# Mutations of a helical minibinder against bacterial L-rhamnose mutarotase

The site on bacterial L-rhamnose mutarotase poses a problem of mixed chemistry. Its largely helical surface sets acidic and basic side chains among leucines, an alanine and a loop tryptophan. A binder has to cover this patchwork without paying too much for stripping water from the charged groups.

Target sequence: MVKTFAQALDLVDDPLRIAEYERHHREAWPEVIHGLRSIGIRDLRIWRTGTRLFMTLQVPDDFNPAHDYQSYAEDPRCRAWDELMRDYQRRVPSADPSDGGWWTPMTEIFNLEEQDQ

Starting binder, 94 residues: SLSEEEREEAKKELLKEMRKEAKKVKKRREERIAEAVAAGLDEEEAAEDAEFIYQAKMKVLWQRHKEQLERINGGEEDELANMTFEEYLELVAR

A model of the two together, with the target as the first chain:
């Protein structure tokens, strides 16, 4: 069984930078792809509308973000990718400025599978 | 459309901006090395990691600046817009 997480992020309001950002993701570095798969991510999708990004992750039920992201973040190529991406990214307005993360986790407010019907 | 004089002035201003941006990327490389060494990473390893990031960012700038030069010329051929990455690095180091 898998769990789905959602996160939000914004892009700089510059059409040329947005196009570059999308191009980077069409040509994502093999090390990044391998790193994400190696920590158990089964699906990762990013959508955009205007300057808003929405990401979903599907992970195993026993996925532990505090532990499992550690090996991803220790890879210098994955850190380099994250640093390059930050040139394009802005935290969403609801982000806690004291939080070190860039993507803001979203609260799930409805899950049809959890309904008693 | 731009006159030839307007095109040459726009290229001159872009070249100035290209060098300014490249200088920032190079400065960040040095800062990144210092930060990694301060955090306990071996200096040679820190330099290798920082160089990889530097090359990646400079290639983004190279492509971006080539596209900007093409727009100034209205899509017409421009020798600067056809520069190799090595030629770009030399140009922005001047």
């Amino acid at each position: 069984m898998v769990k789905t997480f959602a996160q939000a992020l914004d892009l700089v309001d510059d059409p040329l930078r947005i196009a570059e950002y999308e191009r980077h993701h069409r040509e994502a570095w093999p090390e990044v792809i391998h790193g994400l798969r190696s920590i158990g991510i089964r699906d990762l999708r990013i959508w955009r509308t205007g300057t808003r990004l929405f990401m979903t992750l599907q992970v195993p039920d026993d996925f532990n973000p505090a532990h499992d992201y550690q090996s991803y973040a220790e890879d210098p190529r994955c850190r380099a990718w994250d640093e390059l991406m930050r040139d394009y990214q802005r935290r969403v307005p609801s982000a806690d400025p004291s939080d070190g993360g860039w993507w803001t986790p979203m609260t799930e407010i409805f899950n049809l599978e959890e309904q008693d019907q | 459309s731009l006159s030839e004089e307007e095109r040459e002035e726009a290229k001159k201003e872009l070249l100035k901006e290209m060098r300014k941006e490249a200088k920032k990327v190079k400065k960040r490389r040095e800062e990144r090395i210092a930060e990694a060494v301060a955090a306990g990473l071996d200096e040679e390893e820190a330099a290798e990691d920082a160089e990889f990031i530097y090359q990646a960012k400079m290639k983004v700038l190279w492509q971006r600046h080539k596209e900007q030069l093409e727009r100034i010329n209205g899509g017409e051929e421009d020798e600067l817009a056809n520069m190799t990455f090595e030629e770009y690095l030399e140009l922005v180091a001047r």

All structures and all gains or losses in binding described here are computed, and none has been checked by experiment.

In the starting model, binder helix 2 supplies most of the interface. Its Phe52, Ile53, Ala56 and Lys57 lie against target Trp29 and the helical stretch from Arg77 to Asp87, while its Arg64 and Glu67 pair with target Glu20 and Arg23. From helix 1, binder Arg32 reaches target Glu83. Each mutant is built on and compared with the current lead, the best design up to that point.

## K57R

Replacing binder Lys57 with arginine is predicted to be neutral. Like lysine, arginine rests against target Leu84 and forms a salt bridge with Asp87, so either long, positive side chain seems to serve in this background. Elsewhere, binder Asp49 gains a salt bridge to target Arg77, and binder Phe52 loses contact with target Ala80. The starting design remains the current lead.

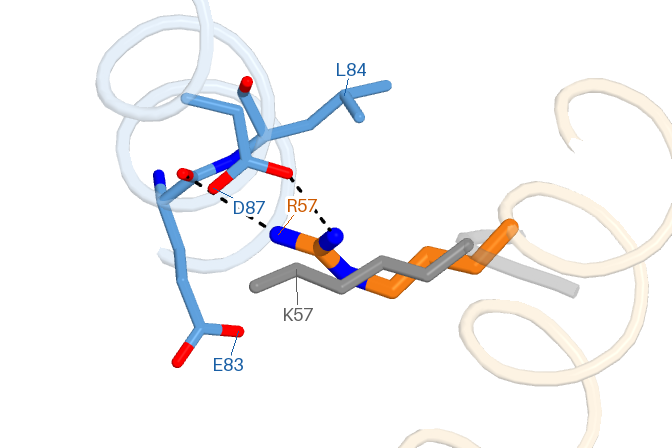
K57R beside target Glu83, Leu84 and Asp87, with the old side chain in gray, the new one in orange and target residues in blue. The close-ups each come from a single predicted structure, whose polar contacts are dashed; the text goes by what most predictions agree on, which may be fewer bonds.

## A56L

The modelled interface improves when Ala56 in binder helix 2 becomes leucine. Alanine touches only target Trp29, whereas leucine also reaches Leu84, and covering more of this nonpolar patch probably accounts for the gain. Farther along the binder, Arg64 settles against target Glu20 and Gln68 against target Leu16. A56L is carried forward.

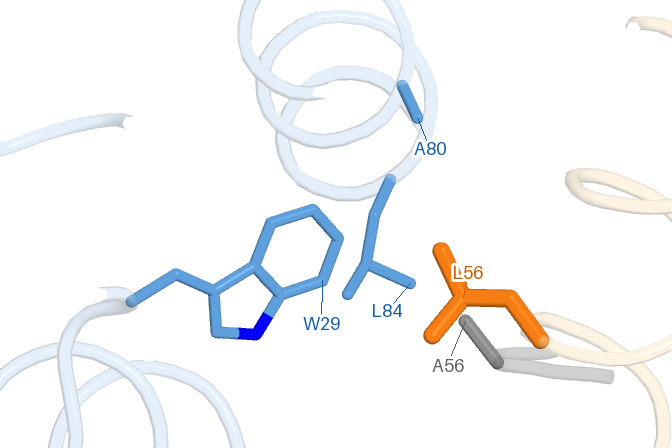
A56L with target Trp29, Ala80 and Leu84.

## F52M

With methionine in place of binder Phe52, predicted binding is essentially unchanged. The aromatic ring lies against target Arg77 and Ala80, while the flexible methionine meets Pro76 instead. Binder Leu56 also loses contact with target Leu84. The new nonpolar contact may offset those lost, but the mutation is not kept.

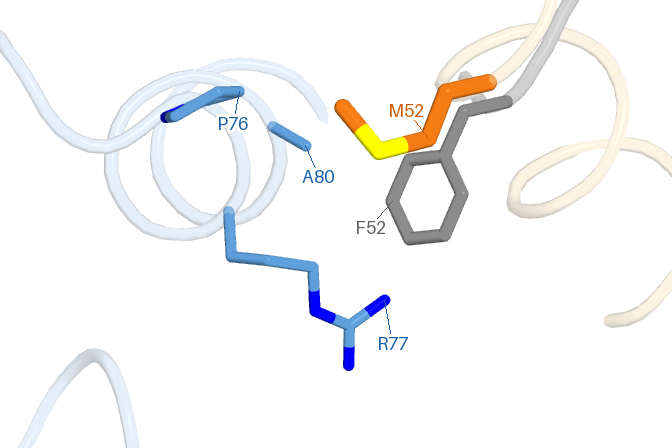
F52M with target Pro76, Arg77 and Ala80.

## K57A

Trimming binder Lys57 to alanine is predicted to impair binding severely. Lysine offers a hydrocarbon stem to target Leu84 and a charged tip to Asp87; alanine makes no lasting contact with the target.

Neighboring contacts shift too. Binder Phe52 and Leu56 come away from target Ala80 and Leu84, respectively, binder Asp49 switches from target Arg79 to Arg77, and binder Arg28 pairs with target Glu83. The new salt bridges apparently cannot make up for the losses, and Lys57 stays.

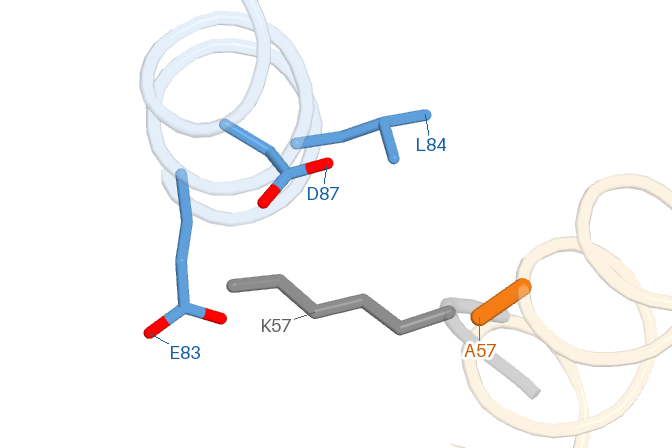
K57A with target Glu83, Leu84 and Asp87.

## I53Q

The modelled interface deteriorates sharply when binder Ile53 becomes glutamine. Isoleucine sits against target Ala80 and Glu83, but the mutant cannot be placed reliably on the target, so its contacts are unknown. A polar amide plausibly makes a poor partner for the methyl group of Ala80. The mutation is dropped.

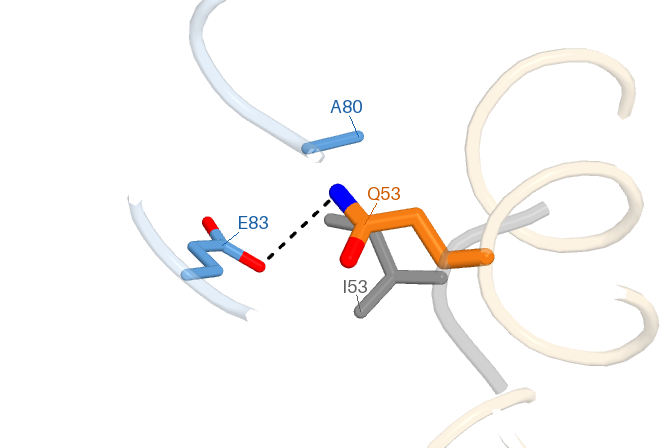
I53Q with target Ala80 and Glu83.

## D49E

Lengthening Asp49 in binder helix 2 to glutamate is predicted to be beneficial. Both acids form a salt bridge with target Arg79, so the contacts alone do not explain the gain. The extra methylene may let the carboxylate meet the arginine with less strain. The current lead becomes D49E+A56L.

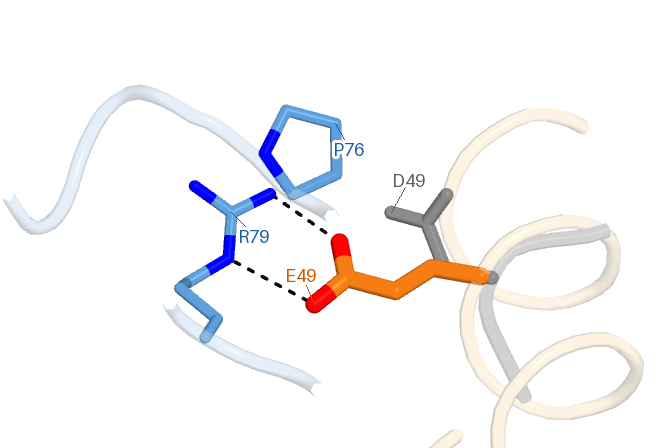
D49E with target Pro76 and Arg79.

## E49Q

Predicted binding is greatly reduced when binder Glu49 becomes glutamine. The salt bridge to target Arg79 gives way to a hydrogen bond, and binder Lys57 no longer fits closely against target Asp87. Since glutamine is nearly the same size as glutamate, the result points to the negative charge as the valuable feature. Glu49 is retained.

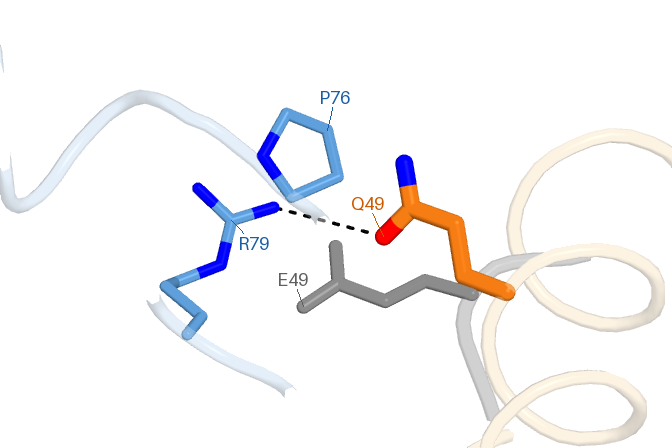
E49Q with target Pro76 and Arg79.

## E49R

Arginine in place of binder Glu49 makes the modelled interaction much weaker. Where there was a salt bridge, a positive charge now sits close to target Arg79. Lost attraction, perhaps compounded by repulsion, is the likely cause, and the current lead stands.

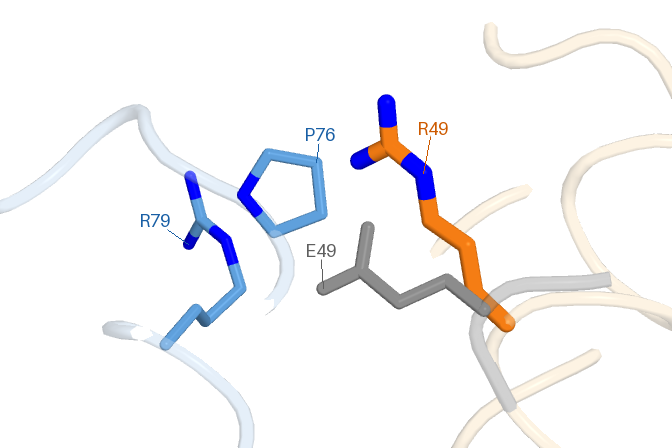
E49R with target Pro76 and Arg79.

## K57P

Mutating binder Lys57 to proline is predicted to be strongly deleterious. The lysine engages target Leu84 and Asp87, whereas the mutant yields no trustworthy bound arrangement. Proline lacks both the reach and the charge, and with no backbone amide hydrogen it may also distort helix 2. It is not carried forward.

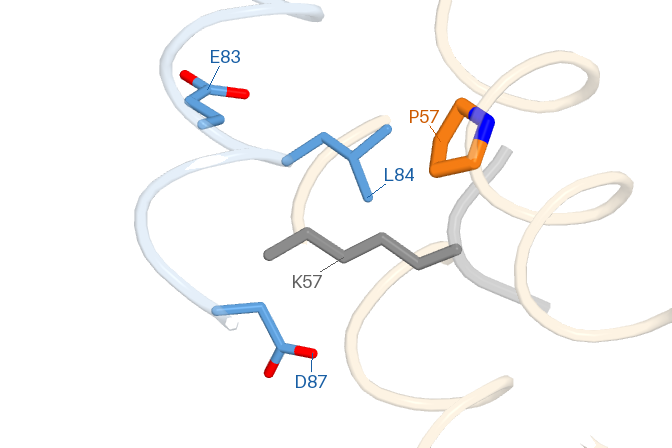
K57P with target Glu83, Leu84 and Asp87.

## I53K

Exchanging binder Ile53 for lysine is predicted to impair binding greatly. Locally the mutation looks attractive, since lysine still lies against target Ala80 and Glu83 and adds a salt bridge to Glu83. Binder Phe52 also picks up target Trp29.

However, binder Lys57 loses its packing against target Leu84 and Asp87, and binder Arg64 leaves target Leu16. The new charge may be costly to bury, or may repel Lys57 one helical turn away. An added salt bridge has to be weighed against what it disturbs, and Ile53 stays.

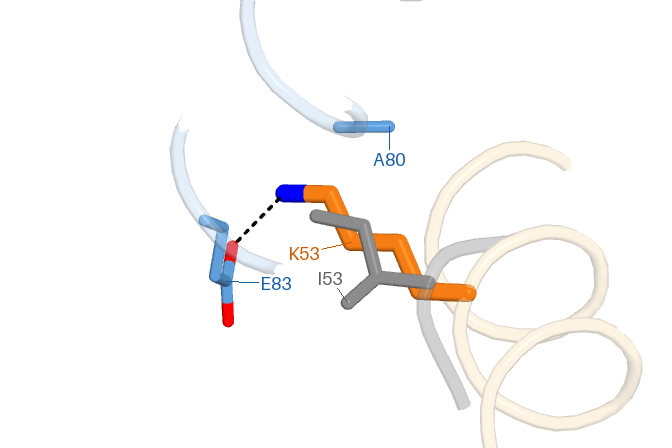
I53K with target Ala80 and Glu83.

## R32L

The modelled interaction gets stronger when Arg32 in binder helix 1 becomes leucine. A salt bridge with target Glu83 is replaced by packing against the same residue, while binder Arg64 loses contact with target Leu16. Exposed ion pairs often yield little because water competes for both partners, so covering the hydrocarbon part of Glu83 may be worth more. The current lead is now R32L+D49E+A56L.

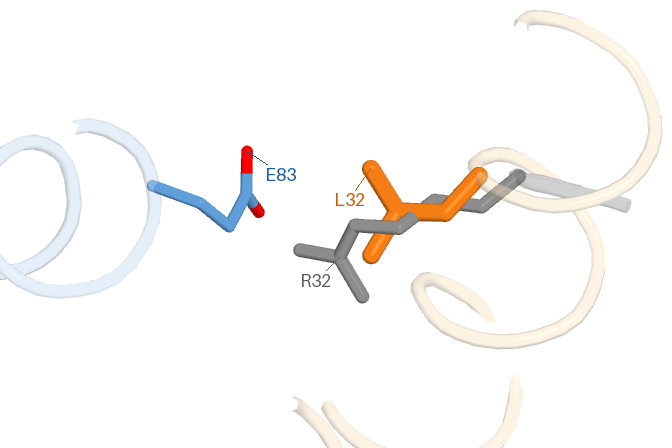
R32L with target Glu83.

## R64A

Predicted binding is reduced by alanine in place of Arg64 on binder helix 2. Arginine lies along target Arg17 and Glu20 and forms a salt bridge with the latter, while alanine only grazes Glu20. Binder Val60 gains contacts with target His24 and Leu84, and binder Glu67 pairs with target Arg23, but these appear insufficient. Arg64 seems useful despite the nearby positive charge of target Arg17, and it is kept.

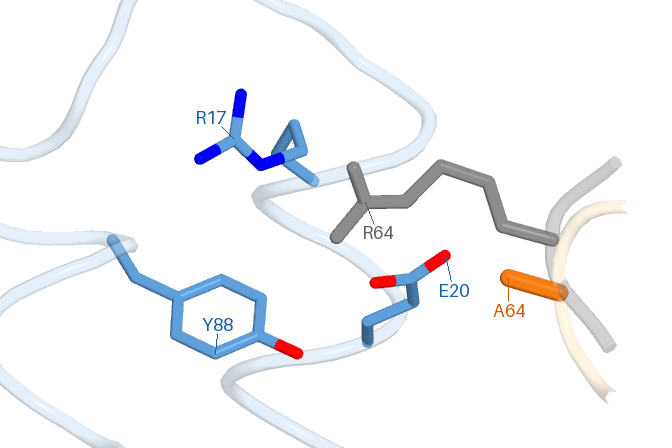
R64A with target Arg17, Glu20 and Tyr88.

## K57Y

With tyrosine replacing binder Lys57, the modelled interface deteriorates severely. In the current lead, lysine nestles among target Glu83, Leu84 and Asp87 and forms salt bridges with the acids. The mutant has no dependable placement from which to read contacts. A bulky, uncharged ring is presumably ill suited to this acidic spot, and the mutation is discarded.

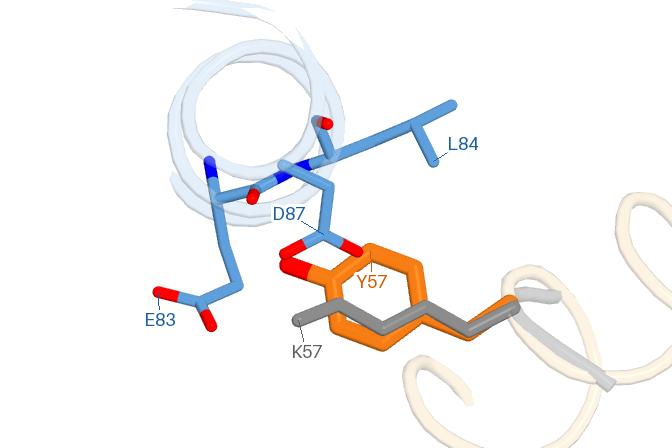
K57Y, laid onto the pose of the earlier design, with target Glu83, Leu84 and Asp87.

## L56V

Shortening binder Leu56 to valine is predicted to be neutral. Valine still touches target Trp29 and Leu84, while binder Glu49 gains contact with target Pro76 and binder Phe52 with target Trp29. Together with A56L, this suggests that a nonpolar group larger than alanine matters more than its exact shape. The current lead keeps leucine.

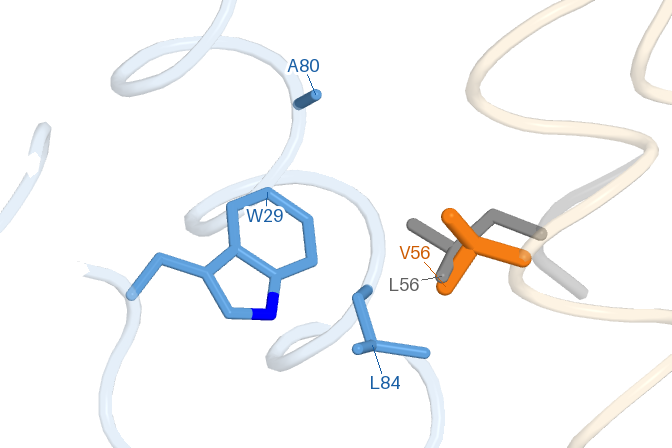
L56V with target Trp29, Ala80 and Leu84.

## I53V

Valine in place of binder Ile53 leaves predicted binding about the same. The smaller side chain holds on to target Ala80 but no longer reaches Glu83, and binder Glu49 gains contact with target Pro76. Set beside the glutamine and lysine mutants, this suggests that nonpolar character opposite Ala80 is the main requirement. Isoleucine is retained.

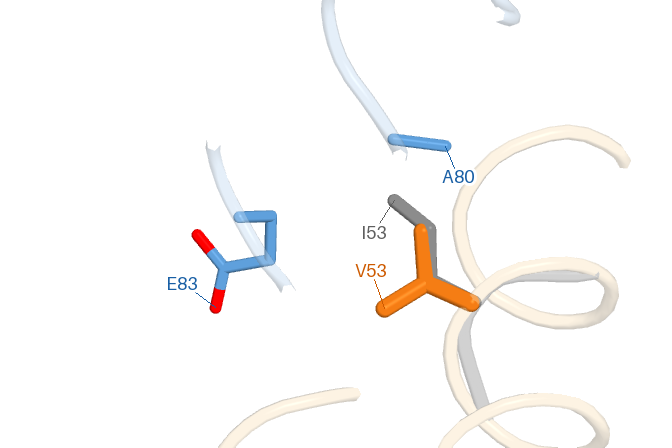
I53V with target Ala80 and Glu83.

## R64Q

The modelled interaction gets weaker when binder Arg64 becomes glutamine. The amide forms a hydrogen bond with target Glu20, but the salt bridge and the packing along Arg17 and Glu20 are gone. Binder Gln68 also loses target Leu16. As with alanine, the missing charge and length could both contribute, and Arg64 stays.

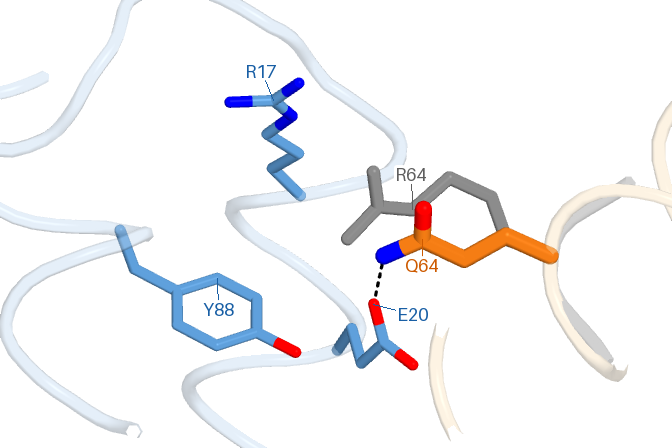
R64Q with target Arg17, Glu20 and Tyr88.

## K57R on R32L+D49E+A56L

In this background, changing binder Lys57 to arginine is predicted to be deleterious. Arginine keeps the salt bridge to target Glu83 but loses the one to Asp87, along with lysine's packing against Glu83, Leu84 and Asp87. Binder Arg64 now pairs with target Asp87, and binder Phe52 touches target Trp29.

The same mutation is predicted to be neutral in the starting design. The intervening mutations may have created a setting that fits lysine more closely, although no single one can be held responsible. The current lead stands.

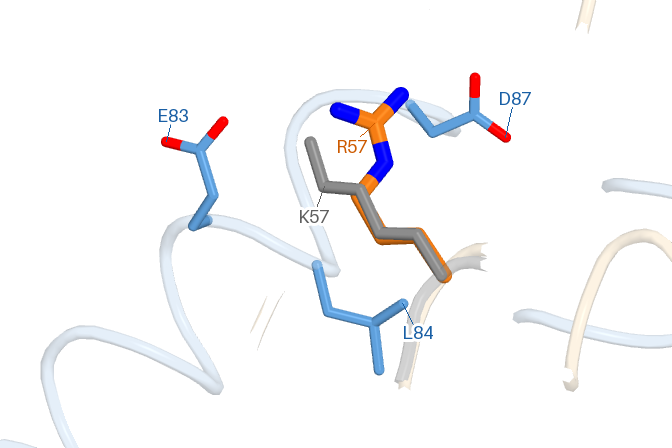
K57R with target Glu83, Leu84 and Asp87.

## E49K

Substituting lysine for binder Glu49 is predicted to impair binding. The salt bridge with target Arg79 disappears, and lysine finds no stable partner on the target. This again suggests a preference for an acid, though the contacts do not explain why lysine costs less than neutral glutamine. The mutation is not kept.

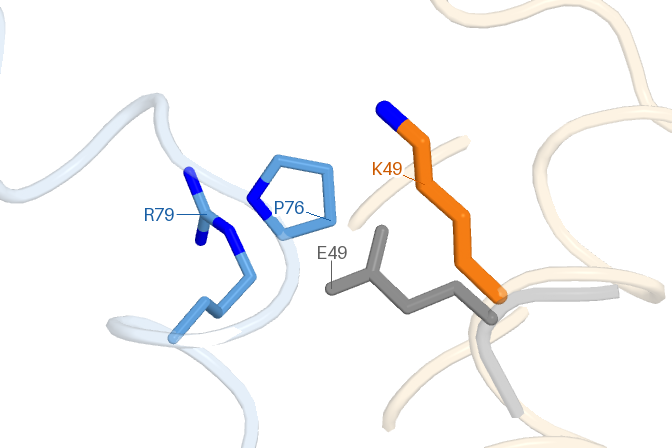
E49K with target Pro76 and Arg79.

## R32L+D49E+A56L

The best design overall is R32L+D49E+A56L. Its predicted binding is greatly improved over the start, and its interface is modelled with confidence.

Final sequence: SLSEEEREEAKKELLKEMRKEAKKVKKRREELIAEAVAAGLDEEEAAEEAEFIYQLKMKVLWQRHKEQLERINGGEEDELANMTFEEYLELVAR

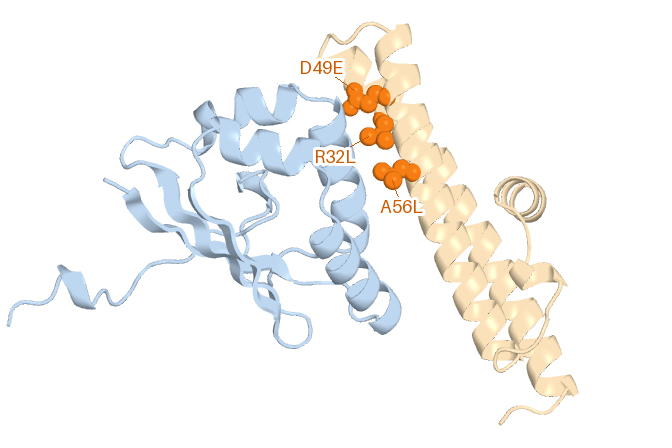
The final complex, with the target in pale blue, the binder in pale orange and the side chains changed by R32L+D49E+A56L as orange spheres.

## What the predictions favor

The predictions favor a binder helix with a nonpolar center flanked by matched charges. Binder position 53 suits isoleucine or valine over target Ala80, and position 56 suits leucine or valine spanning target Trp29 and Leu84. Binder position 52 accepts phenylalanine or methionine. On helix 1, leucine at position 32 is preferred to arginine against target Glu83.

Around this center, the favored binder charges are Glu49 opposite target Arg79, Lys57 between target Glu83 and Asp87, and Arg64 opposite target Glu20. The final model also pairs binder Glu21 with target Arg17 and binder Arg28 with target Glu83, and rests binder Gln68 on target Leu16, but no mutant tests those positions.

The changes to avoid, by these predictions, are a neutral or positive residue at binder position 49, a polar or charged one at 53, and a shorter, uncharged one at 64. Position 57 is best left as lysine: alanine, proline and tyrosine carry large predicted penalties, and even arginine falls short in the final background.